The starting design was a minibinder of 63 residues, folded into three helices and set against the esterase YqiA from Gammaproteobacteria, with its second helix making most of the contact.

The target sequence was: MTASLIYIHGFLSSPLSTKAQQLGEFVAARYPSIDYIVPGLSNNPGEACQQVDRLVQDCLRQRAGPLGLVGSSLGGFLATVMAERYDLSAVLINPAVEPHNFAEHFIGAHRNPYTAVDFSLTMGDIDALRNMGVVPHASRYWVLVQEADEVLDYRLALDFYRGSKMTVEAGGDHSFQGFDRHLEAVVNFLQLV

The starting binder was: MKKLKAILEETIEELESLDPDDEEYKQQAKSAVLWQFGLGELLGPDDEIVKKMRKAVRKIKSR

Predicted structure:
């Protein structure tokens, strides 16, 4: 029986995220039996959702041990969708709440500056995000936010996940500075050991 | 990483020079705001281009 841990990175991020690397290094050193997985996700949110869904289904089909999710930003939204679909627990870092409300302002052509790959956001993408939305069961989640997040209003997450375990830190930013302070607690919350 | 910083610097320069009513300004402003989602993940909050871009975005939002 092998526990699995999936890290779901945010929009315009990658598996090279500092938080994903910090968690991976910790797990490799302290809990090497945990199967740690960080998929590289499409810029397109519907495709990213499908990627994560296939990965979660593969993990569950293999009848491995417990499966836990960690998601950052848009990855937090995707983690919530998966947690509600498959009865899983998730740790959410500066999660996006109802991201279709933000994304509708960015319909059009864009470039991912980190890969130099062009992509577009369409009304179909906005509709996909809206249709993925779920009402969270609070007991599934641990929500970590930093109040100085310059991209998302942390209070939206506090309201949306009301009743969940909360860590609310003064200062910080959207990347969640100092995530390495929480690594043991993440593994424990997700009951992976 | 040179390509990333060049893309970011070009966008900052266009935001400083373009008329806010131009469609090109509006497109560059959308991109700059959108990029805030990933900006600190790869470059860190103390990188000079990150600071410049955050300043540019604050100016966009103050309009």
């Amino acid at each position: 029986m092998t526990a699995s841990l999936i890290y779901i990175h945010g929009f315009l991020s990658s598996p090279l995220s500092t938080k994903a690397q910090q968690l991976g290094e910790f797990v490799a050193a302290r809990y090497p039996s945990i199967d740690y997985i960080v998929p590289g996700l499409s810029n397109n949110p519907g495709e990213a959702c499908q990627q994560v869904d296939r990965l979660v289904q593969d993990c569950l089909r293999q009848r491995a041990g417990p499966l836990g999710l960690v998601g950052s930003s848009l990855g937090g939204f995707l983690a919530t969708v998966m947690a509600e679909r498959y009865d899983l627990s998730a740790v959410l870092i500066n999660p996006a709440v109802e991201p279709h409300n933000f994304a509708e302002h960015f319909i059009g052509a864009h470039r991912n500056p980190y890969t130099a790959v062009d992509f577009s956001l369409t009304m179909g993408d906005i509709d996909a995000l809206r249709n993925m939305g779920v009402v969270p069961h609070a007991s599934r989640y641990w929500v970590l936010v930093q109040e100085a997040d310059e991209v998302l209003d942390y209070r939206l997450a506090l309201d949306f996940y009301r009743g969940s375990k909360m860590t609310v830190e003064a200062g910080g930013d959207h990347s969640f500075q100092g995530f390495d302070r929480h690594l043991e607690a993440v593994v424990n919350f997700l009951q992976l050991v | 990483m040179k390509k990333l910083k060049a893309i970011l610097e070009e966008t900052i320069e266009e935001l400083e020079s373009l008329d806010p009513d131009d469609e090109e300004y509006k497109q560059q402003a959308k991109s700059a705001v959108l990029w805030q989602f990933g900006l600190g993940e790869l470059l860190g909050p103390d990188d000079e281009i990150v600071k410049k871009m955050r300043k540019a975005v604050r100016k966009i939002k103050s309009r």

Every structure here was a model, and computation, not measurement, decided whether an edit strengthened binding, weakened it or left it alone.

On the second helix, the binder's K30, V33, L34 and F37 covered a largely hydrophobic patch of the target made of F11, L12, F102, F106, H110, V151 and L152. The binder's W35 hydrogen-bonded to the backbone of target R111 and lay against P113, while its E41 reached the target's S13, S17 and K19. Binder L4, I7 and L42 rested on the target's loops around L16, P113 and Y114, and from the third helix R54 formed salt bridges with the target's E150 and D173. Each mutant was compared with the best design so far, which I will call the template.

The first edit was G38M, in the binder's second helix, where the glycine only grazed the target's F11 and L12. As a result of G38M, predicted affinity toward the target was gained. The methionine packed against target L12, S13 and P113, and the binder's E41 picked up a hydrogen bond to S13. Glycine had probably left a hollow that a long, flexible, nonpolar side chain could fill, and methionine is also the better helix former. This mutant became the template.

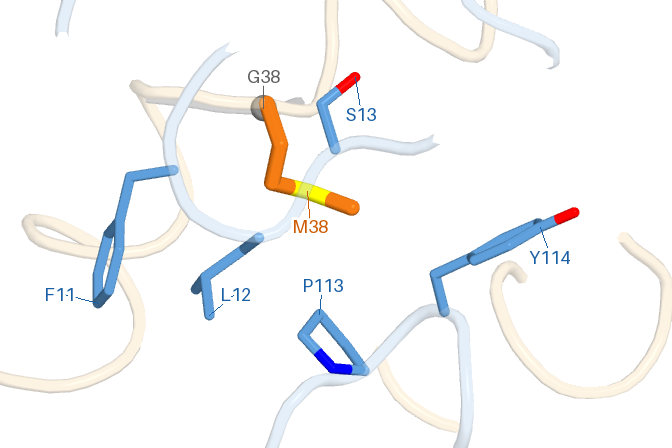
G38M beside the target's F11, L12, S13, P113 and Y114, with the old side chain in gray, the new one in orange and target residues in blue. Only one of the repeated predictions is pictured each time, with dashes for its possible hydrogen bonds; the discussion ignores those that don't recur across predictions.

One turn back along the helix came L34Y. The leucine sat among the target's F11, F106 and H110. For predicted binding to the target, L34Y was very harmful. The mutant could not be placed on the target with confidence, so it had no contacts worth interpreting. A plausible reading is that a rigid ring did not fit the space that held the smaller leucine. L34 stayed.

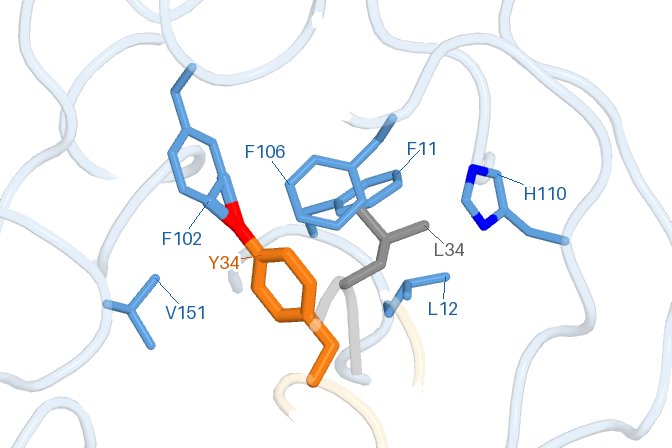
L34Y among the target's F11, L12, F102, F106, H110 and V151.

Next, E41D shortened an acidic side chain on the same helix by one carbon. In the template, the glutamate hydrogen-bonded to the target's S13 and S17, and its backbone bonded to T18. With E41D, the binder was expected to bind more tightly. The aspartate kept those bonds and added a salt bridge to target K19, a pairing the glutamate had made in the starting design but lacked in the template. The shorter side chain may have held its charge where the serines and the lysine could all reach it, with less flexibility to give up. D41 joined M38 in the template.

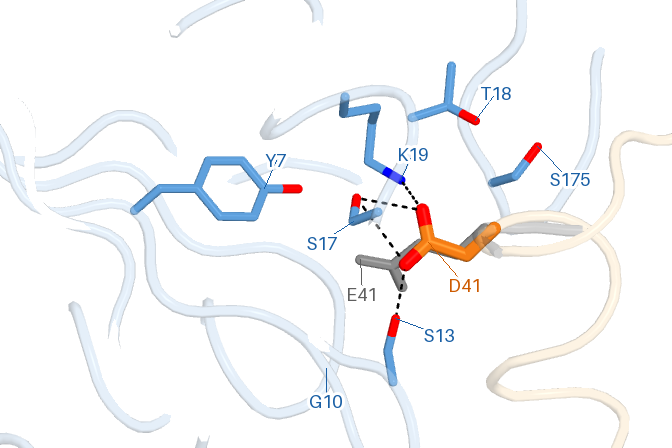
E41D with nearby target residues, including S13, S17, T18 and K19.

L8F moved to the binder's first helix, where the leucine just brushed the target's P113. On this prediction, L8F would make binding essentially no different. The phenylalanine did pack against P113, as aromatic rings often do with proline, but a contact at the edge of the interface apparently added little. The template kept its leucine.

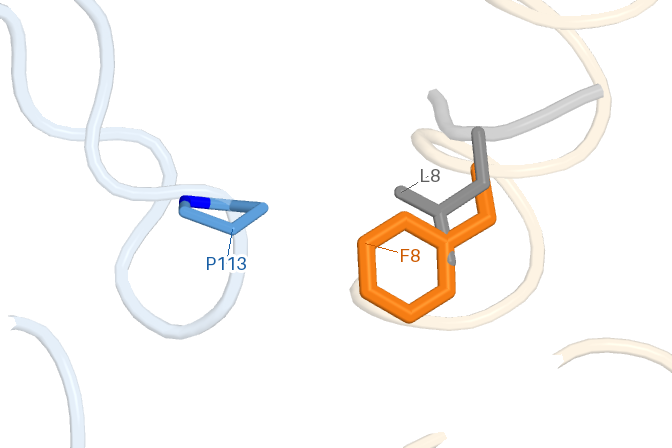
L8F next to the target's P113.

Back on the second helix, L39Y replaced a leucine that had no lasting contact with the target. As a result of L39Y, the binder gained affinity in the model. The tyrosine made no lasting contact either, but other binder residues found new partners: M1 packed on the target's L16, Q36 on V151 and M38 on Y114. The effect therefore seemed indirect, perhaps a shift in the binder's own packing that seated its helices more closely on the target. Y39 was carried forward with M38 and D41.

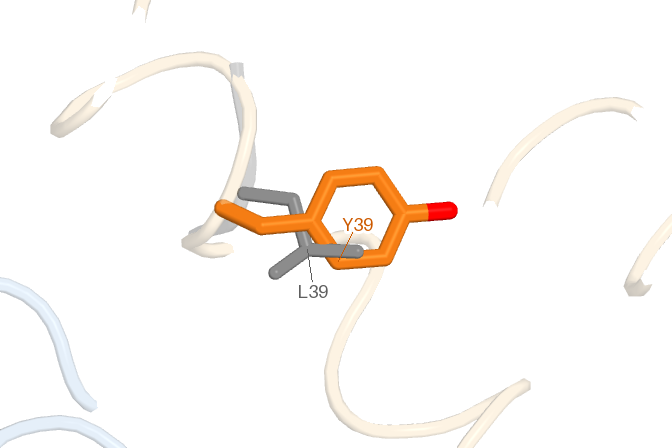
L39Y, with no target residue near enough to be drawn.

V33I added one carbon to a binder residue that leaned on the target's F106. For computed binding, V33I was inconsequential. Isoleucine leaned on the same ring, while the binder's K30 lost its hydrogen bond to the backbone of target I107. Both side chains are nonpolar and branch close to the backbone, so they probably did much the same job. The valine was retained.

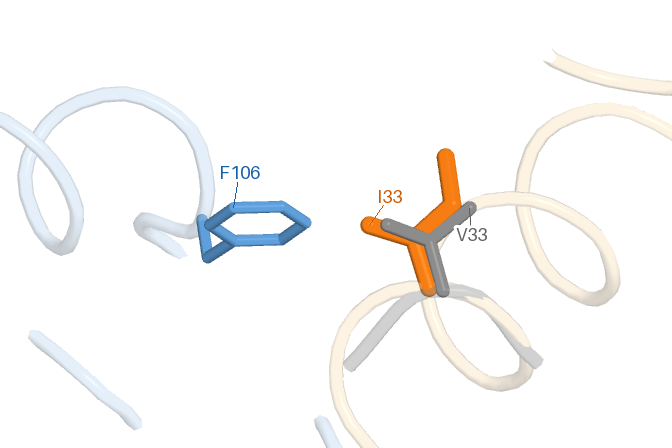
V33I against the target's F106.

L43A trimmed a leucine near the end of the second helix, another one with no persistent target contact. With L43A, the binder was expected to bind far less tightly. The modelling gave no reliable arrangement of the complex, and contacts with the target could not explain why. The leucine may have supported the binder's own fold, or the stretch of helix that presented D41 and L42. It remained in the template.

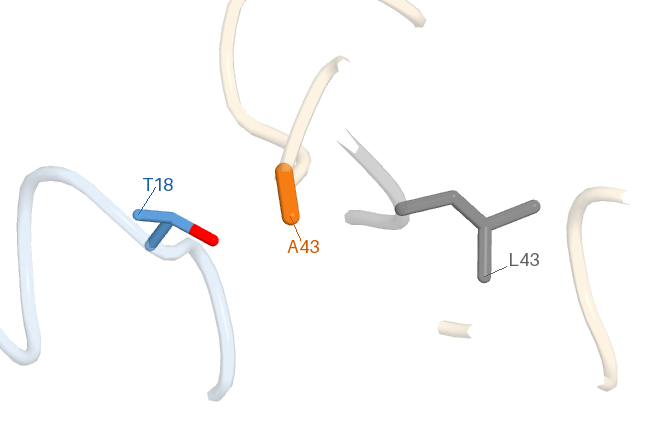
L43A, shown with the target's T18.

Then L8F was tried again, this time on the template containing Y39, where the leucine no longer touched the target consistently. On this prediction, L8F would make binding weaker. The ring again packed on target P113, but the binder's M38 lost its packing against S13 and Y114. Taking both attempts together, the ring's own contact seemed worth little, and in this background it may have nudged a more useful residue out of place. An edit that looked neutral in one template thus carried a cost in another, and L8 was kept.

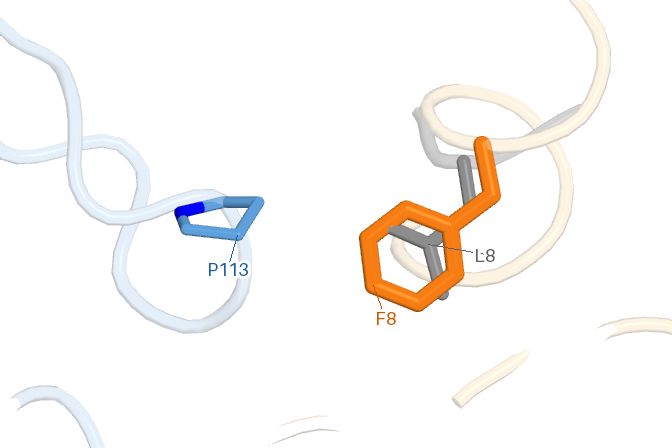
L8F on the template containing Y39, next to the target's P113.

Also on the first helix, I12L exchanged an isoleucine for its isomer at a position that stood clear of the target. As a result of I12L, predicted affinity was neither gained nor lost to any real extent. The leucine stood clear as well, although the binder's I7 now packed on target A116. So mild a swap away from the interface presumably disturbed little, and it was not adopted.

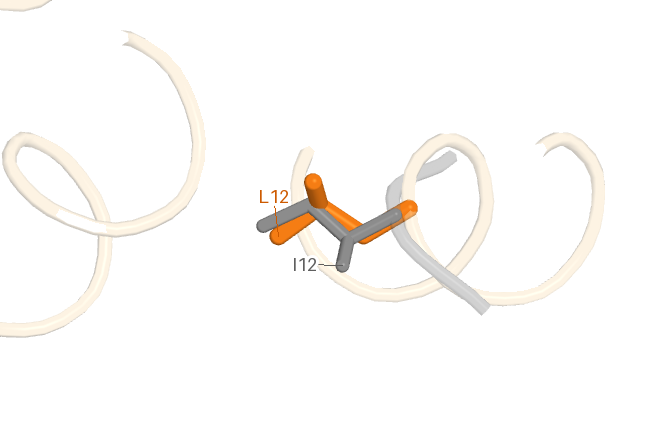
I12L, with no target residue within drawing range.

K30Y altered a binder lysine that made two kinds of contact, lying along the target's F106 and H110 and hydrogen-bonding to the backbone of I107. For modelled binding, K30Y was severely harmful. No trustworthy pose emerged, so any reason was conjecture. Lysine offers a slender, flexible chain with a charged hydrogen-bond donor at its tip, and a broad, stiff tyrosine may have been unable to follow the same path. The lysine stayed.

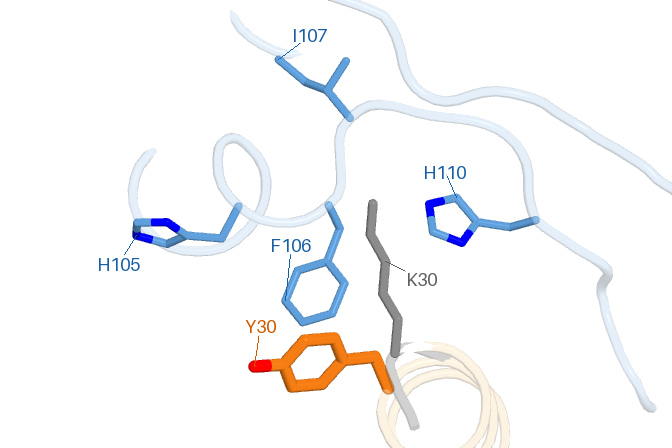
K30Y, laid onto the template's pose, with the target's H105, F106, I107 and H110.

L42Q put a polar side chain where the binder's leucine packed on the target's L16 and Y114. With L42Q, the binder was expected to bind much less tightly. Glutamine still touched Y114 and formed hydrogen bonds to target S13 and S14, but it gave up L16. The binder's M1 also came away from L16 and Y114, and M38 from S13. The new hydrogen bonds, which would have to compete with water, apparently did not repay the loss of a small hydrophobic cluster. The template was unchanged.

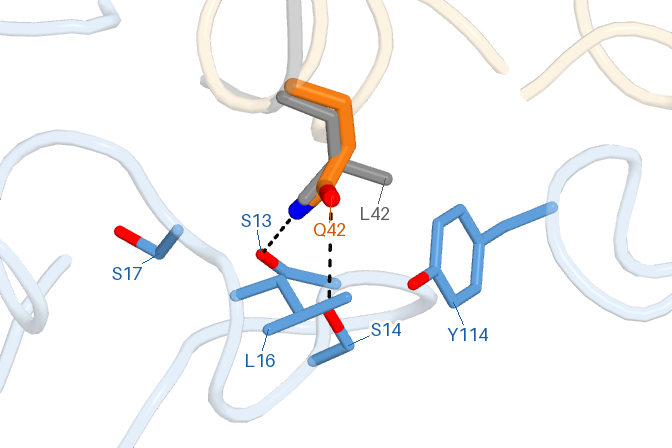
L42Q near the target's S13, S14, L16, S17 and Y114.

L34F returned to the binder leucine that, in this template, nestled among the target's F11, L12, F106 and H110. On this prediction, L34F would make binding far weaker. As with tyrosine, the position of the binder was left uncertain. Phenylalanine has no hydroxyl, so polarity alone could not account for both results, and the size and flat shape of the ring were the likelier trouble. L34 was again retained.

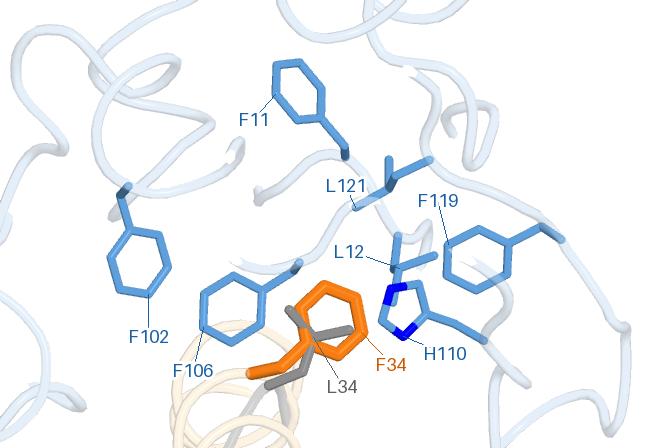
L34F with surrounding target residues, including F11, L12, F106 and H110.

L4E introduced a charge into the first helix, where the leucine covered the target's P113 and Y114. As a result of L4E, a great deal of predicted affinity was lost. Glutamate kept Y114 but not P113. The binder's I7 and L8 gained packing on target A116 and P113 respectively, yet M1 lost L16, L34 lost L12 and M38 lost S13. A carboxylate was probably a poor cover for this nonpolar surface, and the scattered changes suggested that the binder had shifted as a whole. The edit was dropped.

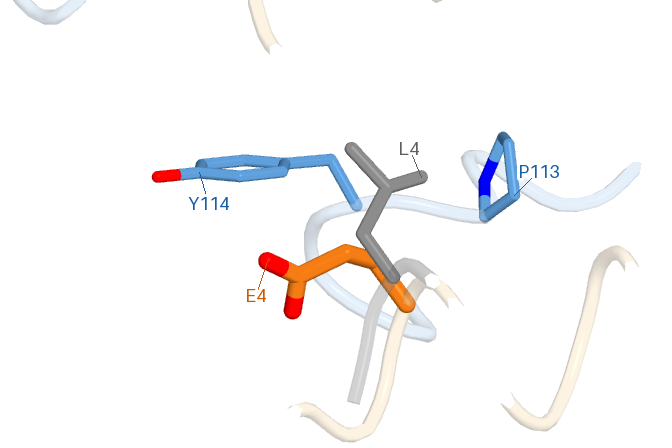
L4E beside the target's P113 and Y114.

M38T shortened the binder methionine that by now spanned the target's L12, S13, P113 and Y114. For predicted binding, M38T was strongly detrimental. Threonine still packed on L12 and P113 and hydrogen-bonded to the backbone of L12, and the binder's W35 gained packing on target R111, but position 38 no longer reached S13 or Y114. Like the original glycine, threonine was probably too short to fill the space, and it too is less at home in a helix. M38 stayed.

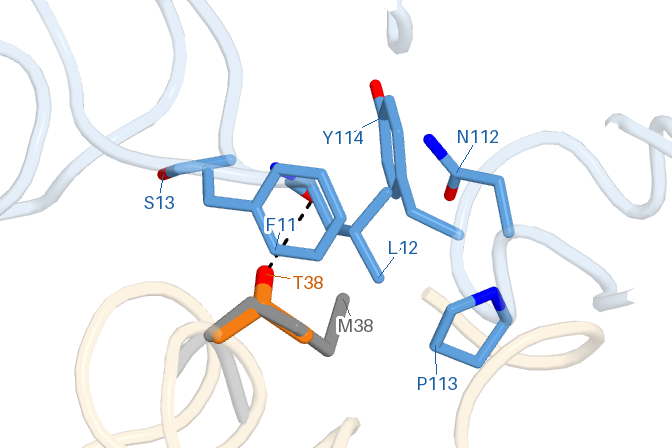
M38T with the target's F11, L12, S13, N112, P113 and Y114.

L42W placed a much larger side chain at the binder position that lay against the target's L16 and Y114. With L42W, the binder was expected to bind less tightly, though the drop was smaller than with glutamine. Tryptophan packed on target S13, S17 and Y114 but missed L16. The binder's M1 again lost L16 and Y114, and F37 lost F11. Both replacements had broken the same cluster, which suggested that it depended on leucine's size and shape as well as its nonpolar character. The leucine was kept.

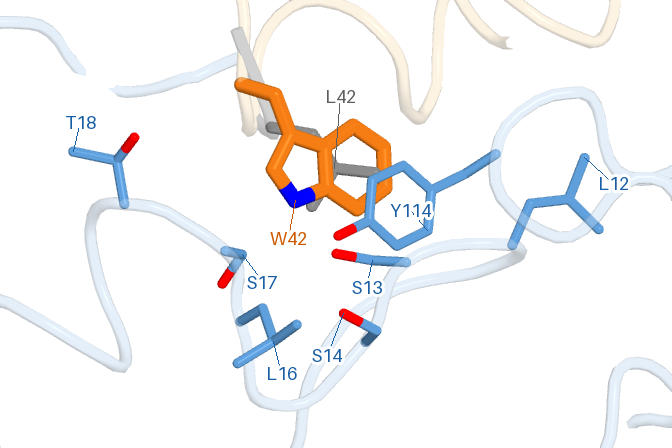
L42W with nearby target residues, including S13, L16, S17 and Y114.

K30R kept the positive charge of the binder lysine that packed on the target's F106 and H110 and bonded to the backbone of I107. On this prediction, K30R would leave binding about the same. Arginine hydrogen-bonded to the backbones of both H105 and I107 but gave up the packing, and the binder's L42 lost touch with target L16. The gains and losses may simply have cancelled, with arginine offering the flexible reach and charged tip that tyrosine lacked. The template kept K30.

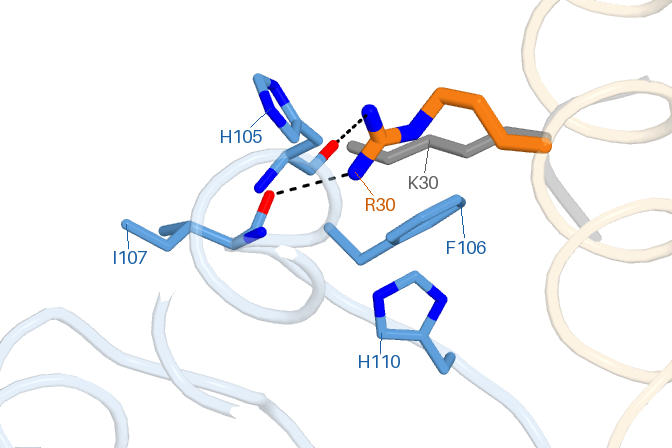
K30R with the target's H105, F106, I107 and H110.

The best design overall therefore carried G38M, E41D and L39Y. It was predicted to bind far better than the starting design, and its interface was modelled with confidence.

Its sequence was: MKKLKAILEETIEELESLDPDDEEYKQQAKSAVLWQFMYGDLLGPDDEIVKKMRKAVRKIKSR

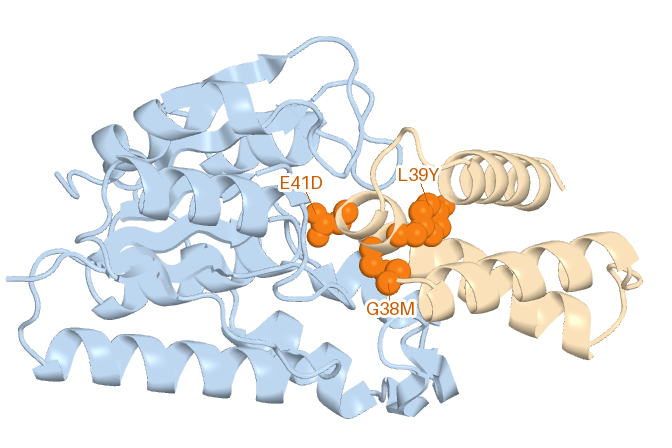
The whole final complex, with the target in pale blue, the binder in pale orange and the side chains that differ from the start as orange spheres.

So what did this target want from a binder? The predictions favored a second helix with closely fitted nonpolar side chains: leucine at 34 against the target's F11, L12, F106 and H110, a long methionine at 38 reaching from L12 to Y114, and leucine at 42 against L16 and Y114. On the first helix, they favored leucine at 4 over the target's P113 and Y114. Among the polar positions, they preferred a short acid at 41 for the target's S13, S17 and K19, and accepted lysine or arginine at 30, by the backbone of I107. Valine and isoleucine served equally at 33. Binder W35, F37 and R54 kept their main contacts in the final design, but were never varied.

The predictions argued against aromatic rings at binder positions 30 and 34, against tryptophan or glutamine at 42, a negative charge at 4 and a short residue at 38. Phenylalanine at 8 was neutral at best. They also favored tyrosine at 39 and leucine at 43, neither of which steadily touched the target, so the residues behind the binding face deserved as much care as those on it.